# A nanobody against a GIY-YIG nuclease

The target was a GIY-YIG nuclease from Alphaproteobacteria, possibly one domain of it.

Target sequence: MSGGWVYIMTNRPDGTLYIGVTADLARRAFQHREPVGEGFTKRYGLRMLIWAEWHDSILLAIQREKTINHWRRSWKVALIVKNNPTWANLYGSLNI

Starting nanobody, numbered sequentially along the chain: DVQLVESGGGLVQPGGSLRLSCAASGRSFRHRTMGWFRQAPGKAREFVVAINFNGTTHDAVSLEGRFTISRDNAKNTVYLQINSLRPEDTAVYYCASQGPVIGPPEFTVDTFPYWGQGTLVTVSS

A model of the two together, with the target as the first chain:
């Protein structure tokens, strides 16, 4: 069935973390970069996409997101650094 | 959980062109970074080119843009177009896939857990 991305945004390396779920990663990451609207990520400048994981089921993505959200910060950071040790903004990897 | 099968290798003359194909089976093809690596006799496997799920490509600078990757998500297939072939391009070419986690554009053998069996390209001298 339709799948989804679990993703993590931040404002800077080792900064404030936001974990979300979306079916369209490029659109959602773009929305986080726009300065309009209200919301936690826009209020705190969470414009860097630093981690994303595809799941073949949106329900599994939601479960994963809830699990990660309840982790200690050190576990969230370890997850990020495993695949992105430099905290590079991955939004450029999404552009076509 | 992904199986990869390369095809299209063979003997070609210097200056010629060749197109390799990689048939992928399994789920999530369209959401994975796919890549091509090669291994010449007596050398380590080396990165050639990669394409992410959105079509962004990355190539090894030393190959001077002679290698172009593309993907057809409807056919679960990745292609490698090789132009201006040289004898030093003789190698086994491998299709490879990353897992479901997106990473920065650092493409090494260690960042691709899934591999095909390879297809031999021989460029006559």
């Amino acid at each position: 069935m339709s799948g989804g991305w679990v993703y993590i945004m931040t404002n800077r390396p080792d900064g404030t973390l936001y974990i979300g779920v979306t079916a369209d990663l490029a659109r959602r990451a773009f929305q986080h970069r726009e300065p309009v609207g209200e919301g936690f990520t826009k209020r705190y400048g969470l414009r860097m996409l630093i981690w994303a994981e595809w799941h073949d089921s949106i329900l599994l993505a939601i479960q994963r997101e809830k699990t990660i959200n309840h982790w200690r910060r050190s576990w969230k950071v370890a997850l990020i650094v495993k695949n992105n040790p430099t905290w590079a903004n991955l939004y450029g990897s999404l552009n076509i | 959980d992904v199986q990869l099968v390369e095809s299209g290798g063979g003997l070609v003359q210097p200056g010629g062109s060749l197109r390799l194909s990689c048939a992928a089976s399994g789920r999530s093809f369209r959401h994975r970074t796919m890549g091509w690596f090669r291994q010449a006799p007596g050398k380590a496997r080396e990165f050639v080119v990669a394409i992410n799920f959105n079509g962004t490509t990355h190539d090894a600078v030393s190959l001077e843009g002679r290698f172009t990757i593309s993907r057809d998500n409807a056919k679960n297939t990745v292609y490698l177009q090789i132009n201006s072939l040289r004898p030093e391009d003789t190698a086994v070419y491998y299709c490879a896939s990353q897992g479901p986690v997106i990473g920065p554009p650092e493409f090494t053998v260690d960042t691709f857990p899934y591999w095909g069996q390879g297809t031999l390209v021989t460029v006559s001298s």

All structures and outcomes here came from computation, not from experiment.

## CDR1 and CDR3 near the target's Trp54 and Asp56

The first variant changed Ser28 to Ala in the binder's CDR1, where the serine hydrogen-bonded to the target's Asp56. The binder's predicted hold was essentially unchanged, and the starting design was kept. Alanine only grazed the target's Trp54 and Asp56, so the hydrogen bond was apparently dispensable.

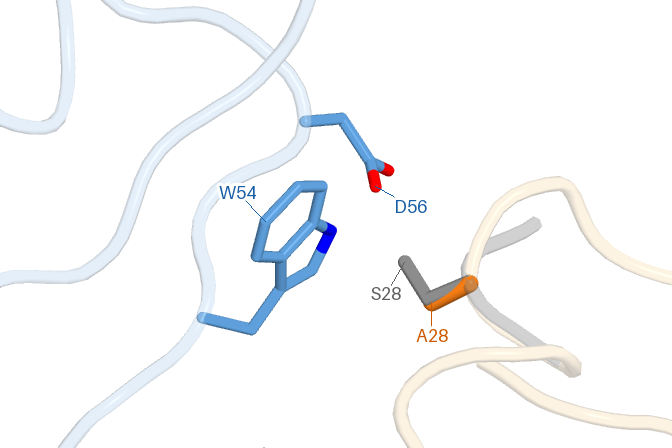
Ser28 to Ala near the target's Trp54 and Asp56, with the old side chain gray, the new one orange and target residues blue. Here and below, any dashes link polar atoms that lie close in one sampled model; only those that persist from model to model count as bonds in the text.

Next came Pro100 to Leu in CDR3, at a proline that made a backbone-to-backbone hydrogen bond with the target's Trp54. This was a predicted improvement and became the best design so far. Leucine kept the bond and also packed against the tryptophan, probably burying more nonpolar surface. Elsewhere, the binder's Arg27 gained a salt bridge to the target's Asp56.

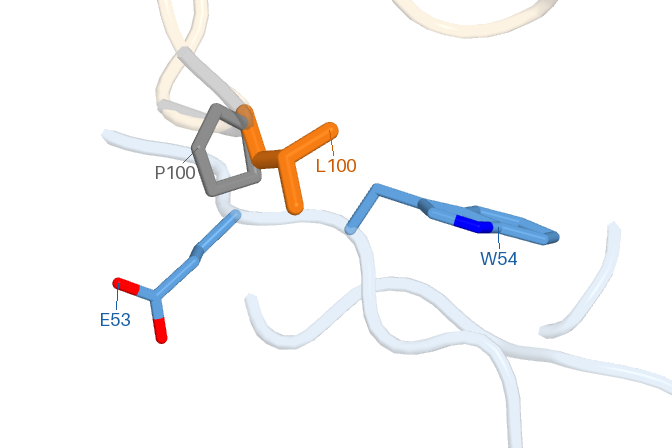
Pro100 to Leu beside the target's Glu53 and Trp54.

Val101 to Leu was paired with Pro105 to Ser, both in CDR3. The valine lay against the target's Trp51, Glu53 and Asn83, while the proline brushed Ala88, Leu90 and Ser93. The pair yielded a looser predicted binder and was dropped. Leucine kept the same partners and serine hydrogen-bonded to the target's Ser93, so the new contacts did not explain the loss.

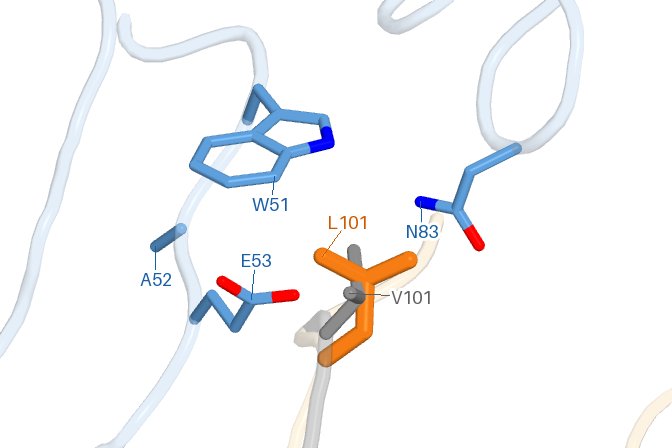
Val101 to Leu among the target's Trp51, Ala52, Glu53 and Asn83.

Arg27 to Tyr replaced the CDR1 side of the salt bridge with the target's Asp56. With it in place, predicted binding was far weaker than for the best design so far. Tyrosine hardly reached the aspartate, and the binder's His31 lost its packing on the target's Trp5. The missing positive charge was a likely cause.

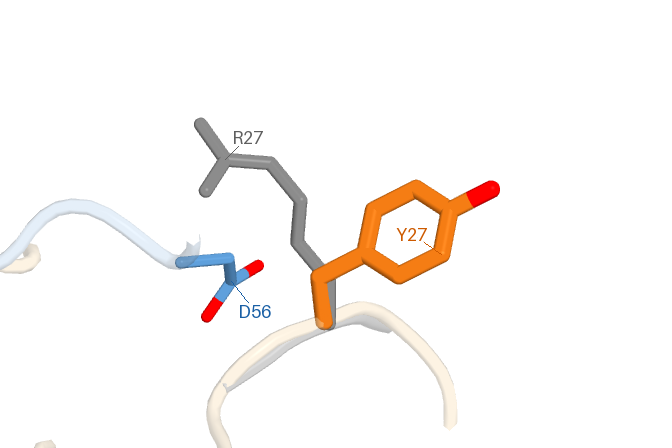
Arg27 to Tyr near the target's Asp56.

## Around the target's Trp5 and Trp54

Phe53 to Leu, in CDR2, altered a ring that rested on the target's Trp5 and Leu94. It did essentially nothing to predicted binding and was not kept. Leucine still packed on Trp5, though no longer on Leu94, suggesting that an aromatic ring was not essential.

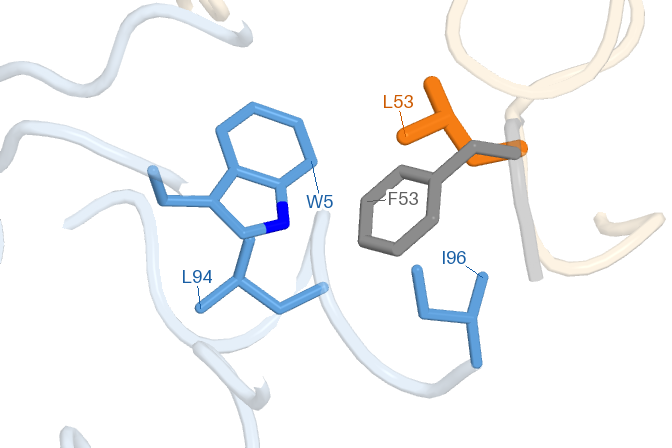
Phe53 to Leu near the target's Trp5, Leu94 and Ile96.

The same ring was then exchanged for an acid, Phe53 to Asp. This binder was expected to bind far less tightly, and it could not be placed reliably on the target. Burying a carboxylate against tryptophan and leucine would probably cost hydration with nothing in return.

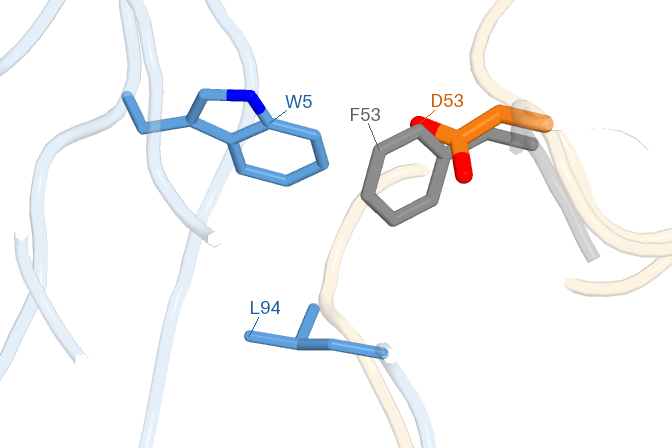
Phe53 to Asp with the target's Trp5 and Leu94.

His31 to Tyr came together with Val101 to Ile. The CDR1 histidine packed on the target's Trp5 and Trp54, and the valine on its Trp51, Glu53 and Asn83. The predicted hold was much weaker, with no trustworthy binding arrangement. Both side chains had grown, so crowding was possible, but neither could be blamed alone.

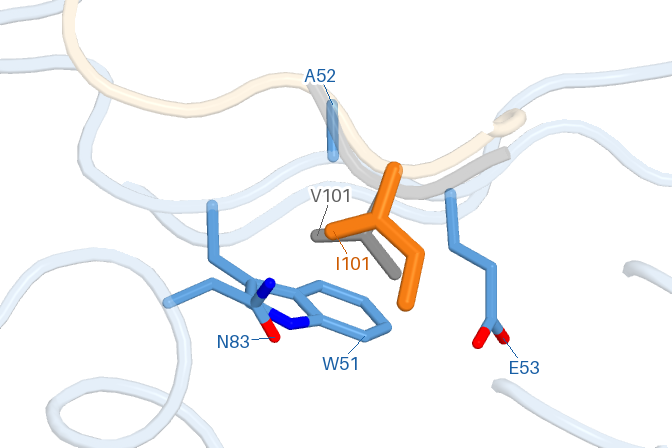
Val101 to Ile with the target's Trp51, Ala52, Glu53 and Asn83.

Leu100 to Ile changed only the branching of the side chain lying on the target's Trp54. This was a predicted step back from the best design so far. The backbone hydrogen bond survived, but isoleucine packed on the target's Glu53 instead. Branching closer to the backbone apparently suited the tryptophan less well.

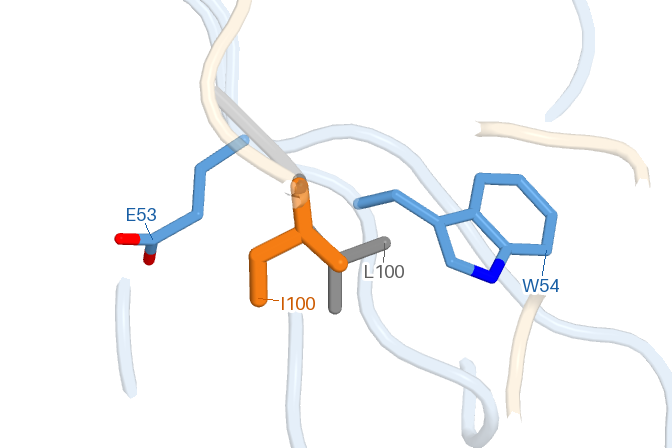
Leu100 to Ile beside the target's Glu53 and Trp54.

Asn54 to Gly was combined with Leu100 to Tyr. The CDR2 asparagine hydrogen-bonded to the backbone of the target's Leu94, and the leucine held its Trp54. Together they gave a far looser predicted binder. Glycine made no lasting contact, and tyrosine merely skimmed the target without the backbone bond to Trp54. Either loss could have mattered.

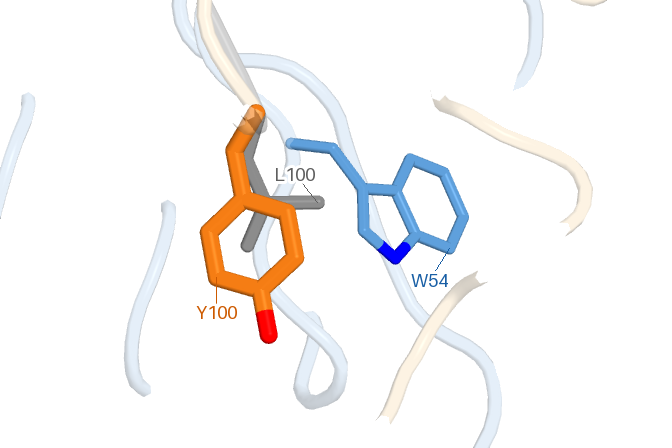
Leu100 to Tyr near the target's Trp54.

## CDR3 and CDR1 along the target's strands and Asn83

Still on the Leu100 design, Val101 to Asn was made with Gly103 to Leu. The valine touched the target's Trp51, Glu53 and Asn83, whereas the CDR3 glycine made only glancing contact with Asn83, Leu90 and Ser93. Predicted binding was stronger, and this became the best design so far. Asparagine hydrogen-bonded to the backbone of the target's Ala52 and packed on Glu53. Leucine took over the packing on Asn83, and its backbone bonded to Ser93. This variant alone could not divide the credit.

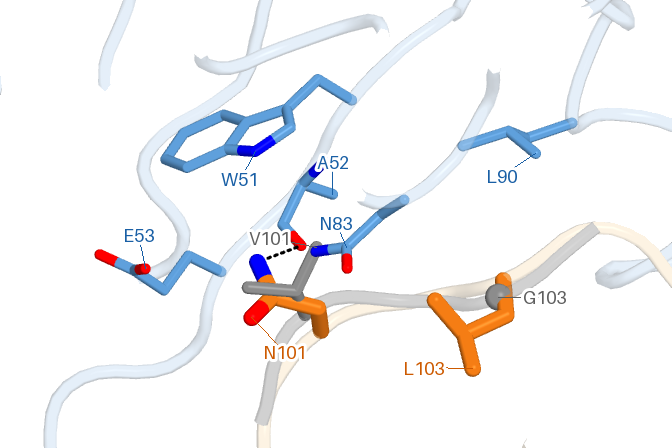
Val101 to Asn and Gly103 to Leu among the target's Trp51, Ala52, Glu53, Asn83 and Leu90.

Leu100 to Ala trimmed the side chain covering the target's Trp54. It sharply reduced predicted binding, leaving no dependable model of the complex. A methyl group presumably offered neither leucine's reach nor the original proline's rigidity.

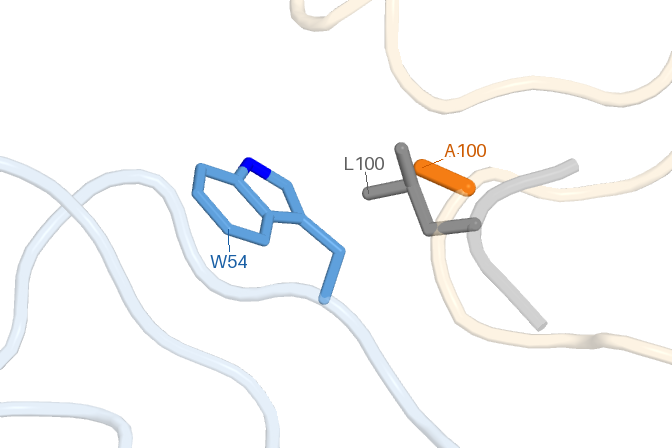
Leu100 to Ala with the target's Trp54.

Pro104 to Leu altered a CDR3 residue nestled against the target's Asn84, Ala88 and Leu90. The binder was expected to bind far less tightly. Leucine kept Ala88 and Leu90 but lost Asn84. Proline's compact ring may have both fitted this spot and held the loop in shape.

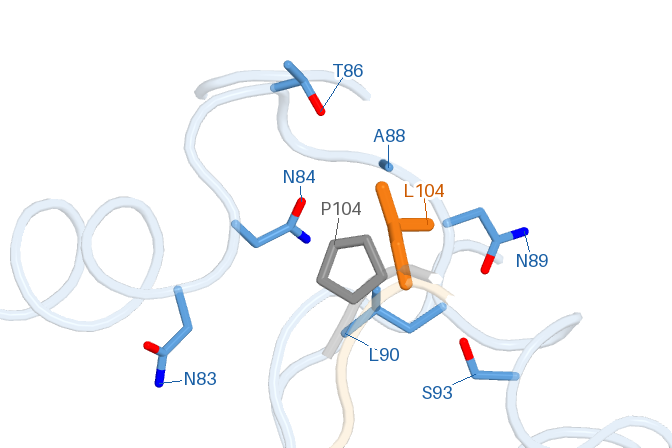
Pro104 to Leu near the target's Asn83, Asn84, Ala88, Leu90 and Ser93.

His31 to Met replaced the ring that lay against the target's Trp5 and Trp54. The predicted hold was far weaker, and no convincing complex emerged. Hydrophobicity alone was evidently insufficient; a small, flat, polar ring may have suited these tryptophans better.

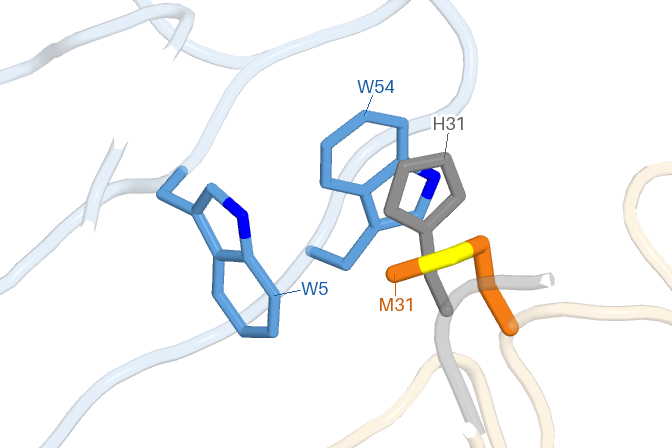
His31 to Met with the target's Trp5 and Trp54.

His31 to Val with Pro104 to Asn changed both the tryptophan contact and the proline beside the target's Asn84, Ala88 and Leu90. This was a large predicted regression, again without a reliable placement. Each position had already proved sensitive alone, so either mutation might have sufficed.

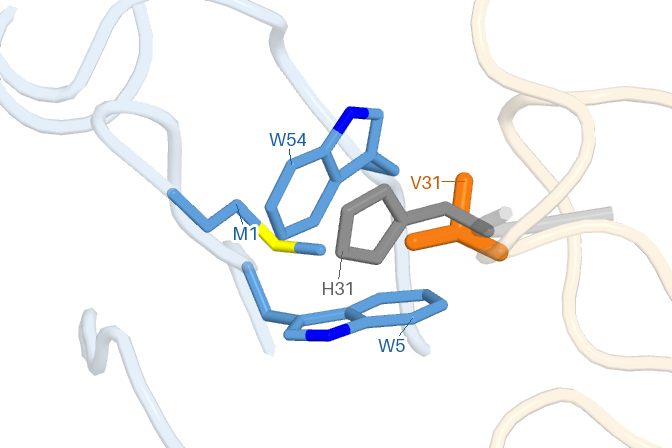
His31 to Val with the target's Met1, Trp5 and Trp54.

## CDR2, CDR3 and the target's C-terminal region

Asn54 to Val removed the amide that bonded to the backbone of the target's Leu94. It yielded a tighter predicted binder, carried forward as the best design so far. Valine packed on the target's Leu94 and Ile96, and the binder's Thr56 gained packing on the target's Ser93 and a hydrogen bond to its backbone. Covering this hydrophobic patch was probably worth more than the old polar contact.

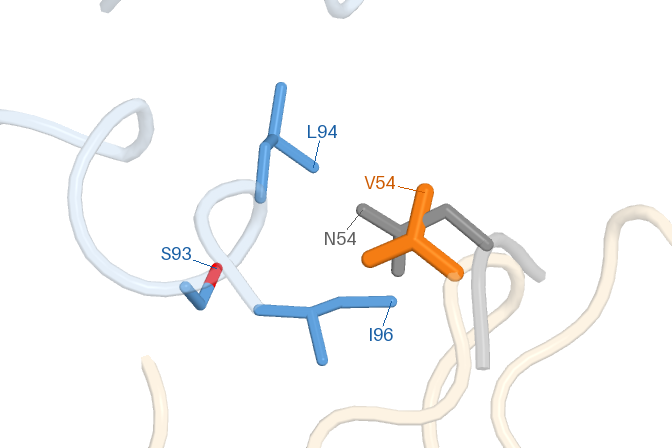
Asn54 to Val beside the target's Ser93, Leu94 and Ile96.

Leu103 to Gly restored the original residue where leucine packed on the target's Asn83. Predicted binding was far weaker than for the best design so far. Glycine scarcely touched the target, and the binder's Val54 and Thr56 lost their contacts with the target's Ile96 and Ser93, respectively. Leu103 therefore mattered in this background, perhaps by steadying the interface, while Asn101's own contribution remained unknown.

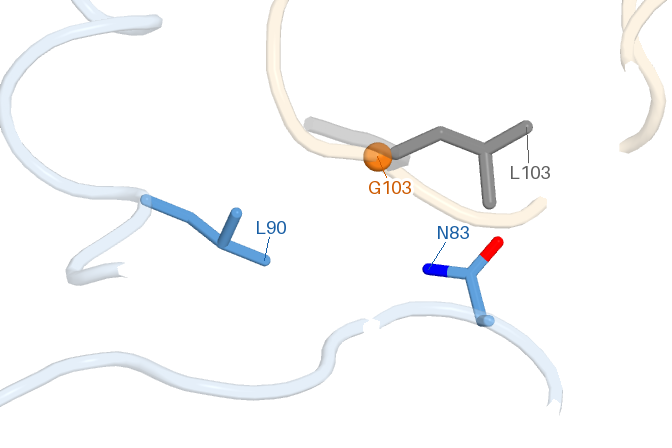
Leu103 to Gly near the target's Asn83 and Leu90.

Phe53 to Met changed a ring that by now touched the target's Trp5, Leu25 and Leu94. It reduced predicted binding and was not kept. Methionine retained only Trp5, and the binder's Thr56 left the target's Ser93. Leucine had been tolerated earlier with similarly reduced packing, so methionine's flexibility or the changed surroundings may have made the difference.

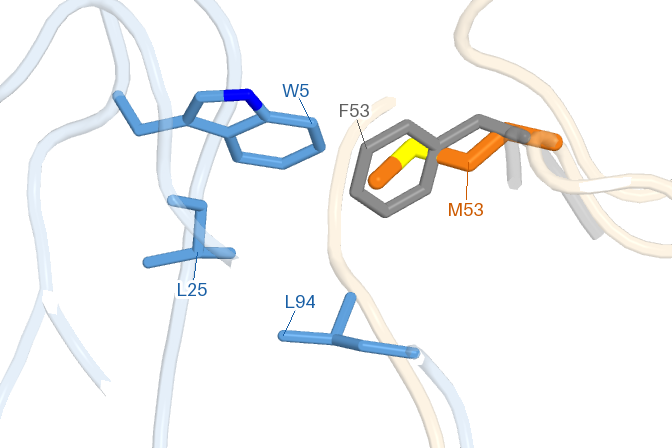
Phe53 to Met among the target's Trp5, Leu25 and Leu94.

Ser28 to Glu was joined by Pro104 to Ile. The serine bonded to the target's Asp56, and the proline sat on its Asn84, Ala88 and Leu90. The binder was expected to bind much less tightly. It shifted on the target: glutamate found no stable partner, isoleucine packed on the target's Asn83, and the binder's Phe53 left the target's Leu25 and Leu94. Repulsion from Asp56 and loss of the proline were both plausible causes.

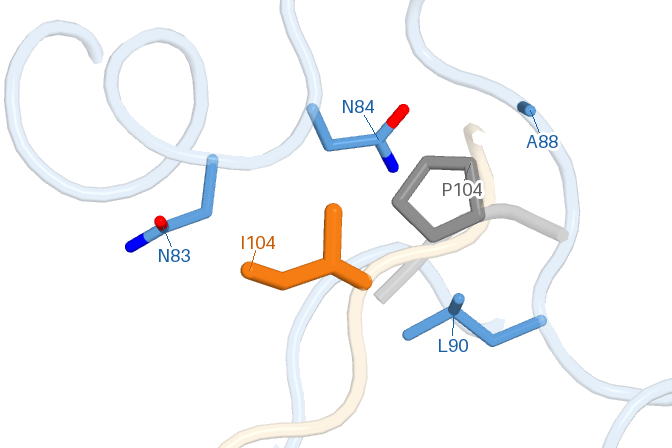
Pro104 to Ile near the target's Asn83, Asn84, Ala88 and Leu90.

Arg27 to Leu with Pro104 to Arg replaced the salt bridge partner of the target's Asp56 and the same packed proline. The predicted hold was far weaker. Leucine made no consistent contact, and the new arginine only brushed the target around Asn84 and Leu90. Both losses echoed earlier single mutations, though their shares could not be separated.

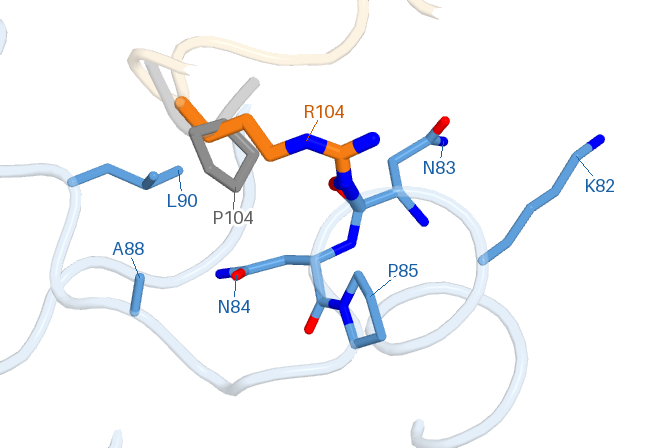
Pro104 to Arg near the target's Asn83, Asn84, Ala88 and Leu90.

## The whole interface

The best design overall carried Asn54 to Val, Pro100 to Leu, Val101 to Asn and Gly103 to Leu. It was predicted to bind far better than the start, with a confidently modelled interface.

Final sequence: DVQLVESGGGLVQPGGSLRLSCAASGRSFRHRTMGWFRQAPGKAREFVVAINFVGTTHDAVSLEGRFTISRDNAKNTVYLQINSLRPEDTAVYYCASQGLNILPPEFTVDTFPYWGQGTLVTVSS

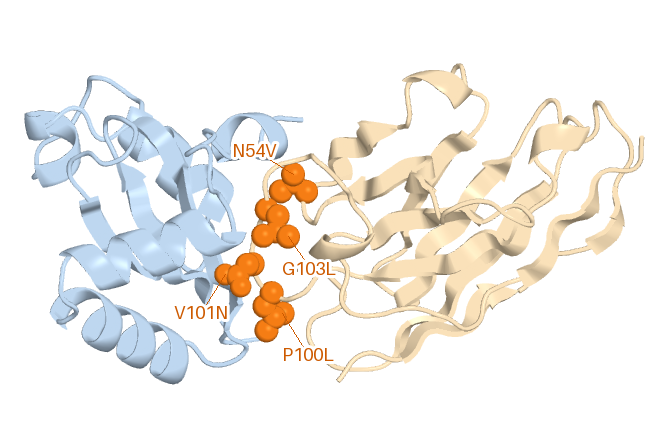
The final complex, with the target pale blue, the binder pale orange and the changed side chains as orange spheres.

The predictions favored a CDR3 hydrogen-bonded along the backbone of the target's Ala52 to Trp54 strand, through the binder's Leu100, Asn101 and Ile102, the last never varied. They favored leucine at binder position 100 over the target's Trp54, leucine at 103 against its Asn83, and proline at 104 against its Asn84, Ala88 and Leu90. In CDR2 they favored nonpolar side chains: phenylalanine at 53, or leucine in an earlier background, on the target's Trp5, and valine at 54 on its Leu94 and Ile96. In CDR1 they favored histidine at 31 against the two tryptophans and arginine at 27 opposite the target's Asp56, while serine at 28 was expendable.

The things to avoid, by these predictions, were an acid at binder position 53, a small or beta-branched residue at 100, glycine at 103, and replacement of Arg27, His31 or Pro104. Added hydrophobicity seemed to help only where its shape fitted the target.